Client: Which surface does this nanobody cover on its target, a DUF4440 domain-containing protein from Microbacterium?

Target: MIDTITDVADRIRDAEIALLTSSVRQDARRLRELLHPDFTEIGRSGRMWTRADLLVDLVEEPTRATPDTDEWTFQPLGADAVLVTFRVIAGSRISRHSSIWDTTGDEPTLRFHQGTDLSDGTRP

Starting binder: QVQLQESGGGLVQPGGSLRLSCAASGFTFSIFDMSWVRQAPGEGREWVSTIDPVNGRTYYADSVKGRFTIARDNVKNTLYLLMDSLKSDDTAVYYCARYSALYGIIEYWGQGTQVTVSS

In silico complex, binder last:
């Protein structure tokens, strides 16, 4: 079956929402399936986090409701990657996120992420 | 196990001062951003201030800028909020918070400490 950009985008959107969902964030096997082995994230302080770093931290976090998301965009970067942007609404905090998803395998994996707060008076 | 415990709240008159503390354990305090967040009765949670672990830079909501000072002691694993020139609008439960990795959502909160500003 030939995947269209719409089919790939739907699978990526579902995978991004899964990564925001406590049951997935607390499940190391699911995280390894969704996060590329070379995944990195630039944190709020500018520090780089690896997949291994995330697995240690996330498994013990408390359960919480999945935040709302909107304003999704999906831009193919050639045949093997998709640039994704979206907003996350978690209580009163709104942030905008950029992700790069690797599409070379049977399932997409998150290769890179960085987010920026949209709240007034927050960090530059 | 990540644990955050706030203290130092109380009843104070307008124009007064308070110093809040947050004892942190169960994680490497010195490498995480730390934040204060507050929740007034019937309201959502409002971000107050953040301090970076690496460069020591501090950030403040406009509503508290110039009146509140955030500080940290990485030896004692303690976060502070020095509150001056308190107003009735500052009445809230104040929470010490740490962001999770992955997407930077605030995931860890203490039990909070009540600050009440009334004449």
């Amino acid at each position: 079956m030939i995947d269209t950009i719409t089919d790939v985008a739907d699978r990526i959107r579902d995978a991004e929402i899964a990564l925001l969902t406590s049951s997935v964030r607390q499940d190391a096997r699911r995280l390894r399936e969704l996060l590329h082995p070379d995944f990195t994230e630039i944190g709020r302080s500018g520090r780089m986090w690896t997949r291994a770093d995330l697995l240690v931290d996330l498994v013990e976090e408390p359960t919480r409701a999945t935040p709302d998301t909107d304003e999704w965009t999906f831009q193919p970067l050639g045949a093997d990657a998709v640039l994704v942007t979206f907003r996350v609404i978690a209580g009163s905090r709104i942030s905008r996120h950029s992700s790069i998803w690797d599409t070379t395998g049977d399932e997409p994996t998150l290769r890179f992420h960085q987010g920026t707060d949209l709240s007034d008076g927050t960090r530059p | 196990q990540v644990q955050l415990q706030e203290s130092g709240g109380g009843l104070v008159q307008p124009g007064g001062s308070l110093r809040l503390s947050c004892a942190a354990s169960g994680f490497t305090f010195s490498i995480f951003d730390m934040s204060w967040v507050r929740q007034a009765p019937g309201e959502g949670r409002e971000w107050v201030s953040t301090i970076d672990p690496v460069n020591g830079r501090t950030y403040y909501a406009d509503s508290v800028k110039g009146r509140f000072t955030i500080a940290r002691d990485n030896v004692k694993n303690t976060l502070y909020l020095l509150m001056d020139s308190l107003k009735s609008d500052d009445t809230a439960v104040y929470y010490c918070a740490r962001y999770s990795a992955l997407y930077g959502i605030i995931e860890y909160w203490g039990q909070g400490t009540q600050v009440t500003v009334s004449s």

Consultant: A patch of helices and strands, where the binder's CDR3 loop meets hydrophobic and charged side chains. Every structure and effect here is predicted, and none is measured. Numbering runs sequentially along each chain, and each step edits the parent sequence, the best binder so far.

Client: Binder Leu102 touches target Leu19, Phe39, Leu54 and Leu58. Binder Tyr103 hydrogen-bonds to target Glu16 and lies against Leu19, Leu20, Phe86, His97 and His113. Is L102V+Y103D going to bind worse?

Consultant: Yes, far worse in the prediction, with no reliable pose. Both side chains shrink, probably sacrificing packing.

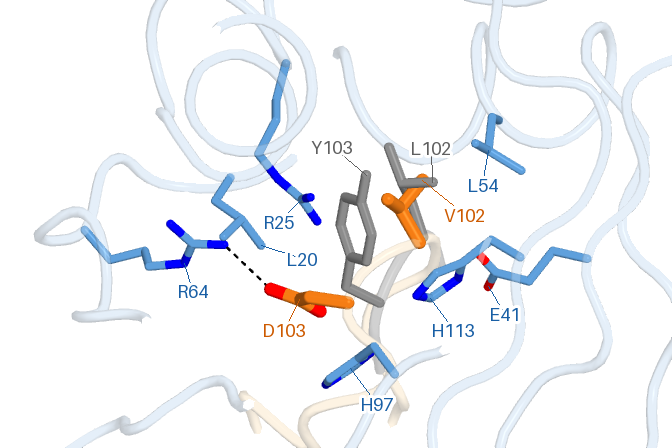
L102V+Y103D near target Leu20, Leu54 and His97, with old side chains gray, new ones orange and target residues blue. Only one of the repeated predictions is pictured each time, with dashes for its possible hydrogen bonds; the text follows the consensus of the predictions, so the two can differ.

Client: Arg57, in binder CDR2, has no steady contact. Is R57P+L102D bad news?

Consultant: Yes, very bad news for predicted binding. No convincing pose emerges, and this step cannot separate the two edits.

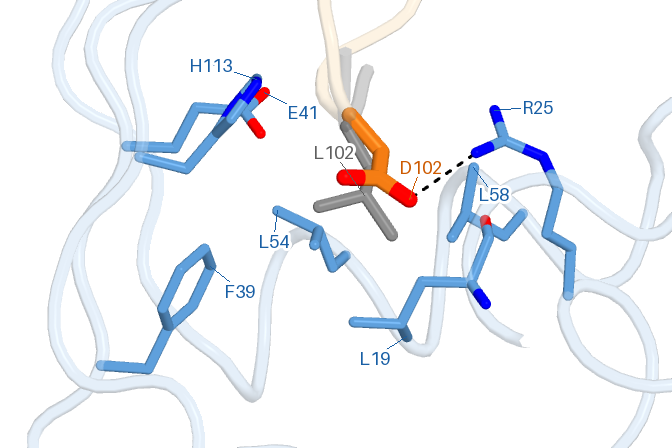
L102D near target Leu19, Phe39 and Leu54.

Client: Binder Asp33 in CDR1 and Arg98 in CDR3 form salt bridges with target Arg44 and Asp57, respectively. Does binding rise after D33Y+R98N?

Consultant: No, it is predicted to fall, leaving the pose uncertain. Losing both charge pairs is a plausible cause.

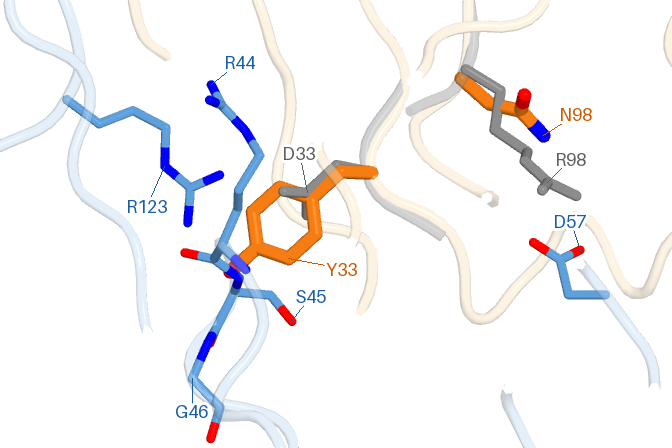
D33Y+R98N laid onto the parent's pose, near target Arg44 and Asp57.

Client: Binder Tyr59, in CDR2, rests on target Arg123 and Pro124. What would you expect from Y59I+Y103N?

Consultant: Expect weaker binding, with no dependable pose. Either lost aromatic ring could be responsible.

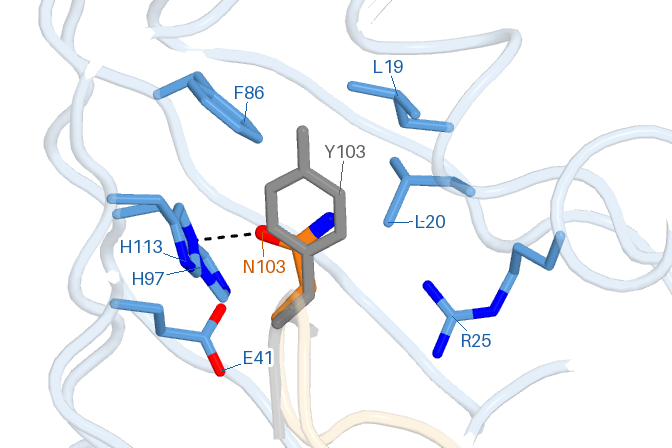
Y103N near target Phe86, His97 and His113.

Client: What is L102D alone likely to do at that hydrophobic contact?

Consultant: Likely diminish binding greatly. The model settles on no pose, but burying a carboxylate among leucines and phenylalanine should be costly. This edit could explain the R57P+L102D result by itself.

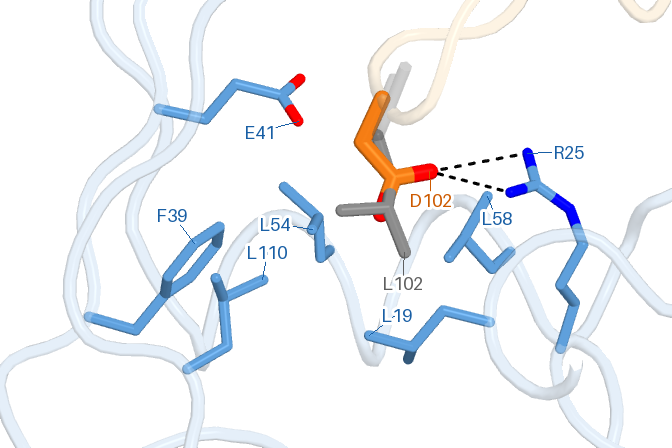
L102D near target Phe39, Leu54 and Leu58.

Client: Binder Ile105, in CDR3, leans on target Leu20. Is binding enhanced by I105P?

Consultant: No, predicted binding is sharply diminished, and the placement is uncertain. Proline restricts the backbone and removes its amide hydrogen, which may distort the loop here.

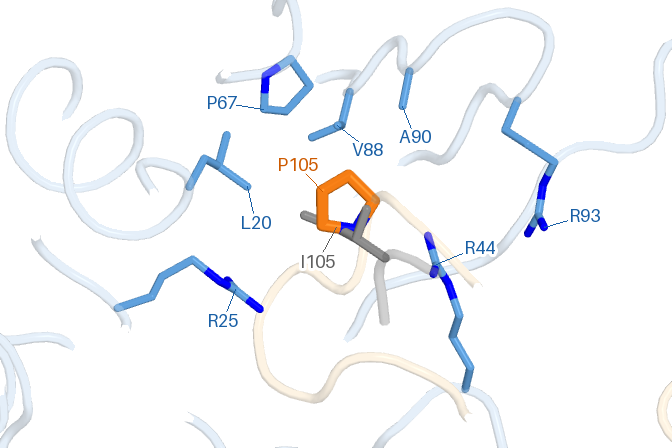
I105P near target Leu20 and Arg25.

Client: Y103W keeps an aromatic ring where binder Tyr103 meets target Glu16 and Phe86. Is it going to bind worse?

Consultant: Yes, worse by prediction, without a trustworthy pose. Tryptophan is bulkier and lacks the hydroxyl, so aromatic character alone seems insufficient.

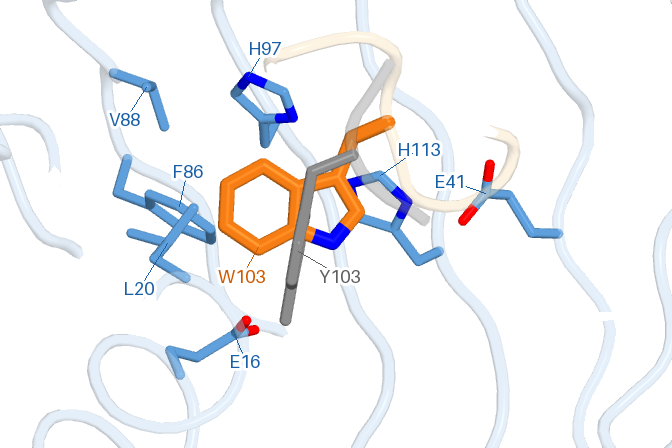
Y103W near target Glu16, Phe86 and His97.

Client: Binder Pro53, in CDR2, sits against target Ser45. Is P53L bad news?

Consultant: No, neither good nor bad in the model. Leucine only grazes target Ser45, while binder Asp33 gains contact there, perhaps compensating. The parent sequence stays.

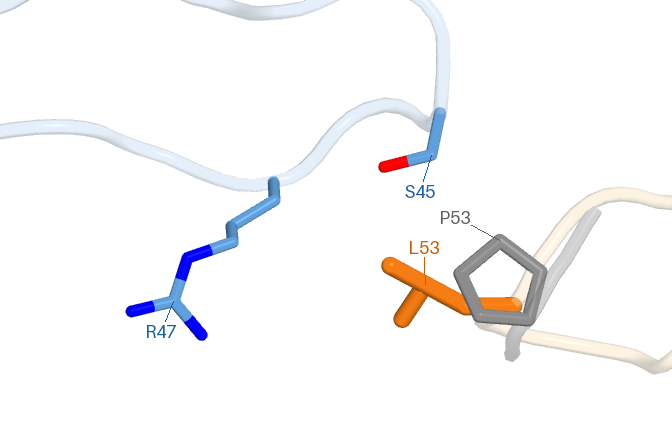
P53L near target Ser45 and Arg47.

Client: Neighboring binder Asp52 just brushes target Ser45. Does binding rise after D52P+Y103R?

Consultant: No, computed binding falls, with no clear pose. Arginine may suit the tyrosine's largely hydrophobic pocket poorly, though the proline could also contribute.

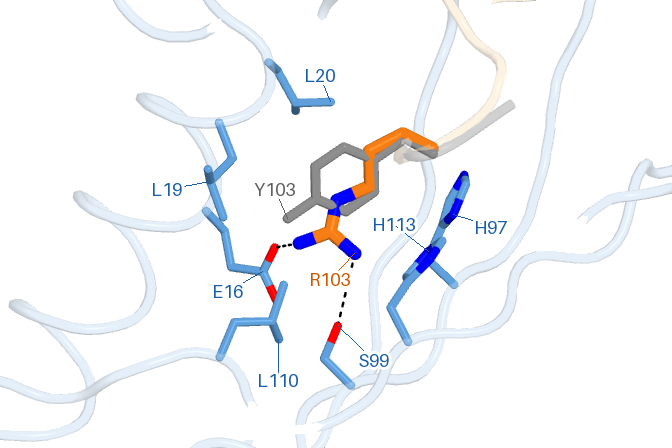
Y103R near target Glu16, Leu19 and Leu20.

Client: Binder Ile31, in CDR1, hardly reaches target Arg47. What would you expect from I31E?

Consultant: Expect roughly unchanged binding, so the edit is dropped. Glutamate forms a salt bridge with target Arg47, but the cost of shedding water may cancel the gain.

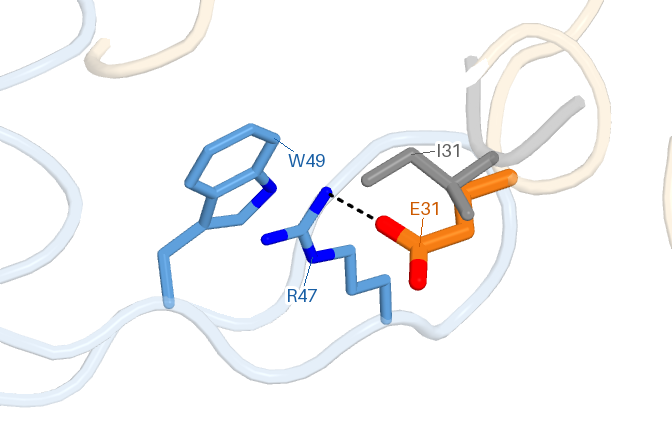
I31E near target Arg47 and Trp49.

Client: The backbone of binder Gly104 hydrogen-bonds to target Arg93. What is Y103I+G104Y likely to do?

Consultant: Likely diminish binding severely, with no credible modelled pose. The pocket loses its tyrosine, and a ring replacing glycine may crowd the loop.

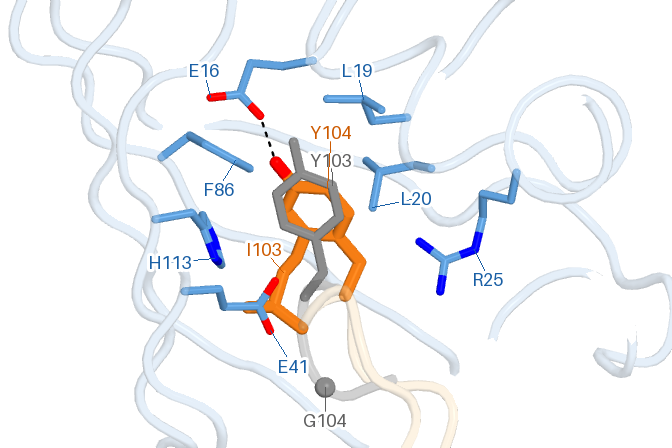
Y103I+G104Y near target Glu16, Glu41 and Phe86.

Client: Binder Glu107, in CDR3, forms a salt bridge with target Arg64 but also presses against target Glu61. Is binding enhanced by E107G?

Consultant: Yes, greatly enhanced in the prediction, and this becomes the parent sequence. Glycine only skims target Glu61 and Pro62. Relief of charge repulsion probably outweighs the lost bridge, though backbone freedom may help too. Binder Asp33, Asp52 and Tyr108 gain contacts with target Ser45, Arg44 and Glu60, respectively, while binder Ser100 loses its hydrogen bond to target Arg25.

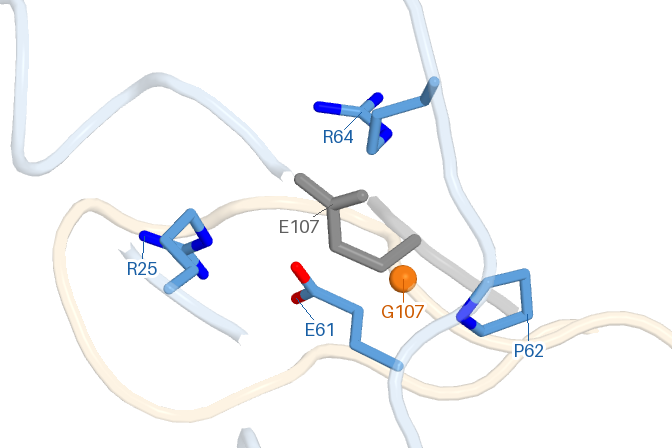
E107G near target Glu61, Pro62 and Arg64.

Client: Binder Ala101, in CDR3, touches target Trp49 and Leu54, with backbone hydrogen bonds to target Arg25 and Asp57. Is A101P going to bind worse?

Consultant: No, it is predicted to bind better, and the edit is kept. Proline trades the bond to target Asp57 for added packing against Asp57 and Leu58. Its ring plausibly fills space and steadies the loop. Elsewhere, binder Trp109 reaches target Arg64, while binder Asp52 loses its salt bridge.

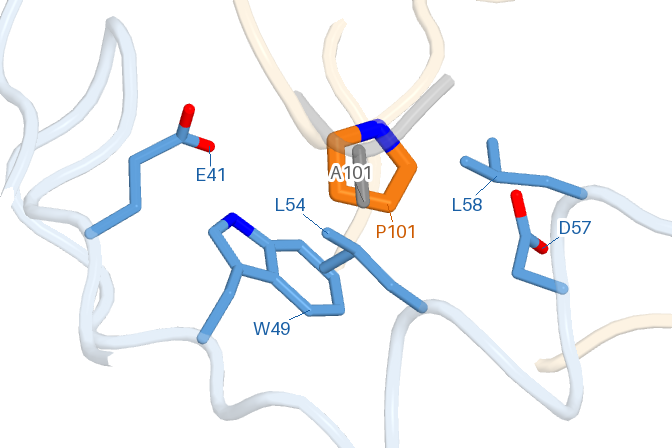
A101P near target Trp49, Leu54, Asp57 and Leu58.

Client: Binder Ile105 now lies against target Arg25 and Arg64. Is I105L bad news?

Consultant: No, neither good nor bad for modelled binding, so isoleucine stays. Leucine touches target Leu20, Arg64 and Pro67. Unlike proline, it probably preserves the loop's shape.

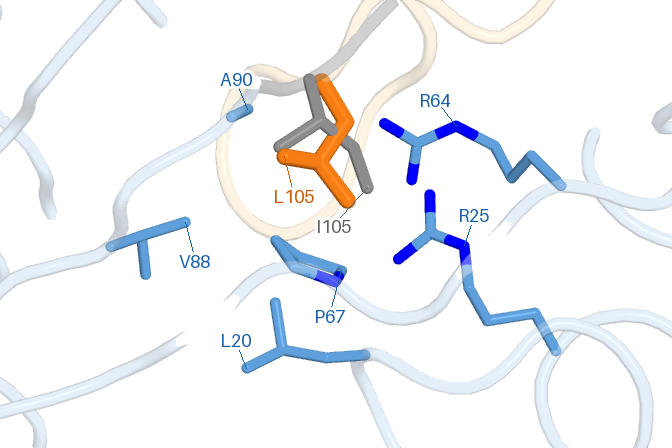
I105L near target Leu20, Arg64 and Pro67.

Client: Binder Pro53 still meets target Ser45, while binder Tyr59 now scarcely contacts target Arg123. Does binding rise after P53S+Y59E?

Consultant: Yes, predicted binding rises, and both edits are kept. Serine hydrogen-bonds to target Arg47, and glutamate pairs with target Arg93 despite the nearby negative charge of target Asp117. Binder Ile31 and Val54 also engage target Arg47, and binder Asp52 regains its bridge, although binder Tyr99 and Gly104 lose hydrogen bonds. Better polar pairing may explain the gain, but neither edit can be credited alone.

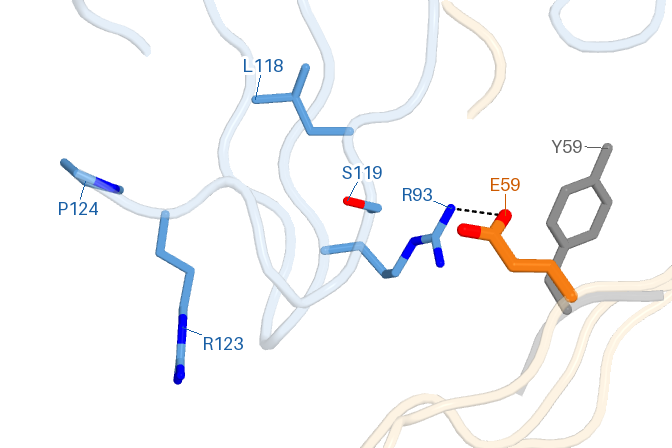
Y59E near target Arg93 and Arg123.

Client: Which design ranks highest overall?

Consultant: The one carrying P53S+Y59E+A101P+E107G, with a confident modelled interface and far better predicted binding than the start.

Final binder: QVQLQESGGGLVQPGGSLRLSCAASGFTFSIFDMSWVRQAPGEGREWVSTIDSVNGRTEYADSVKGRFTIARDNVKNTLYLLMDSLKSDDTAVYYCARYSPLYGIIGYWGQGTQVTVSS

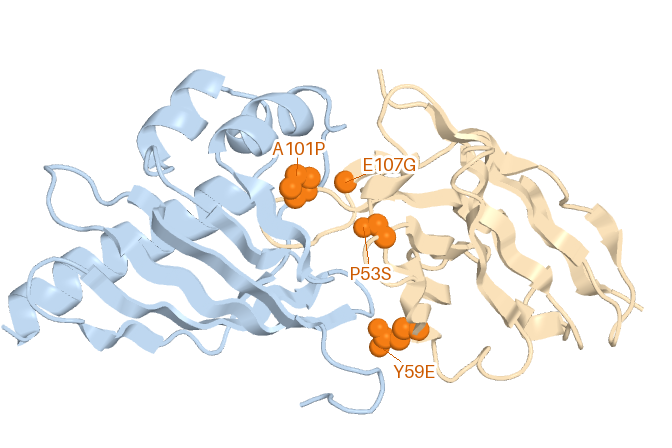
The final complex, target pale blue and binder pale orange, with side chains that differ from the start as orange spheres.

Client: So what does this target want from a binder?

Consultant: The predictions favor a CDR3 core of Pro101, Leu102 and Tyr103: a compact ring against target Trp49 and Leu58, an aliphatic side chain in the hydrophobic patch, and a tyrosine reaching target Glu16. Around it, they favor keeping binder Asp33 and Arg98 opposite target Arg44 and Asp57, and having binder Ser53 and Glu59 together facing target arginines.

They disfavor charge at binder position 102, tryptophan at 103 and proline at 105, and every other variant lacking Tyr103 also ranks lower, though alongside a second edit. At binder position 107, they prefer glycine to an acid beside target Glu61, even at the price of a salt bridge.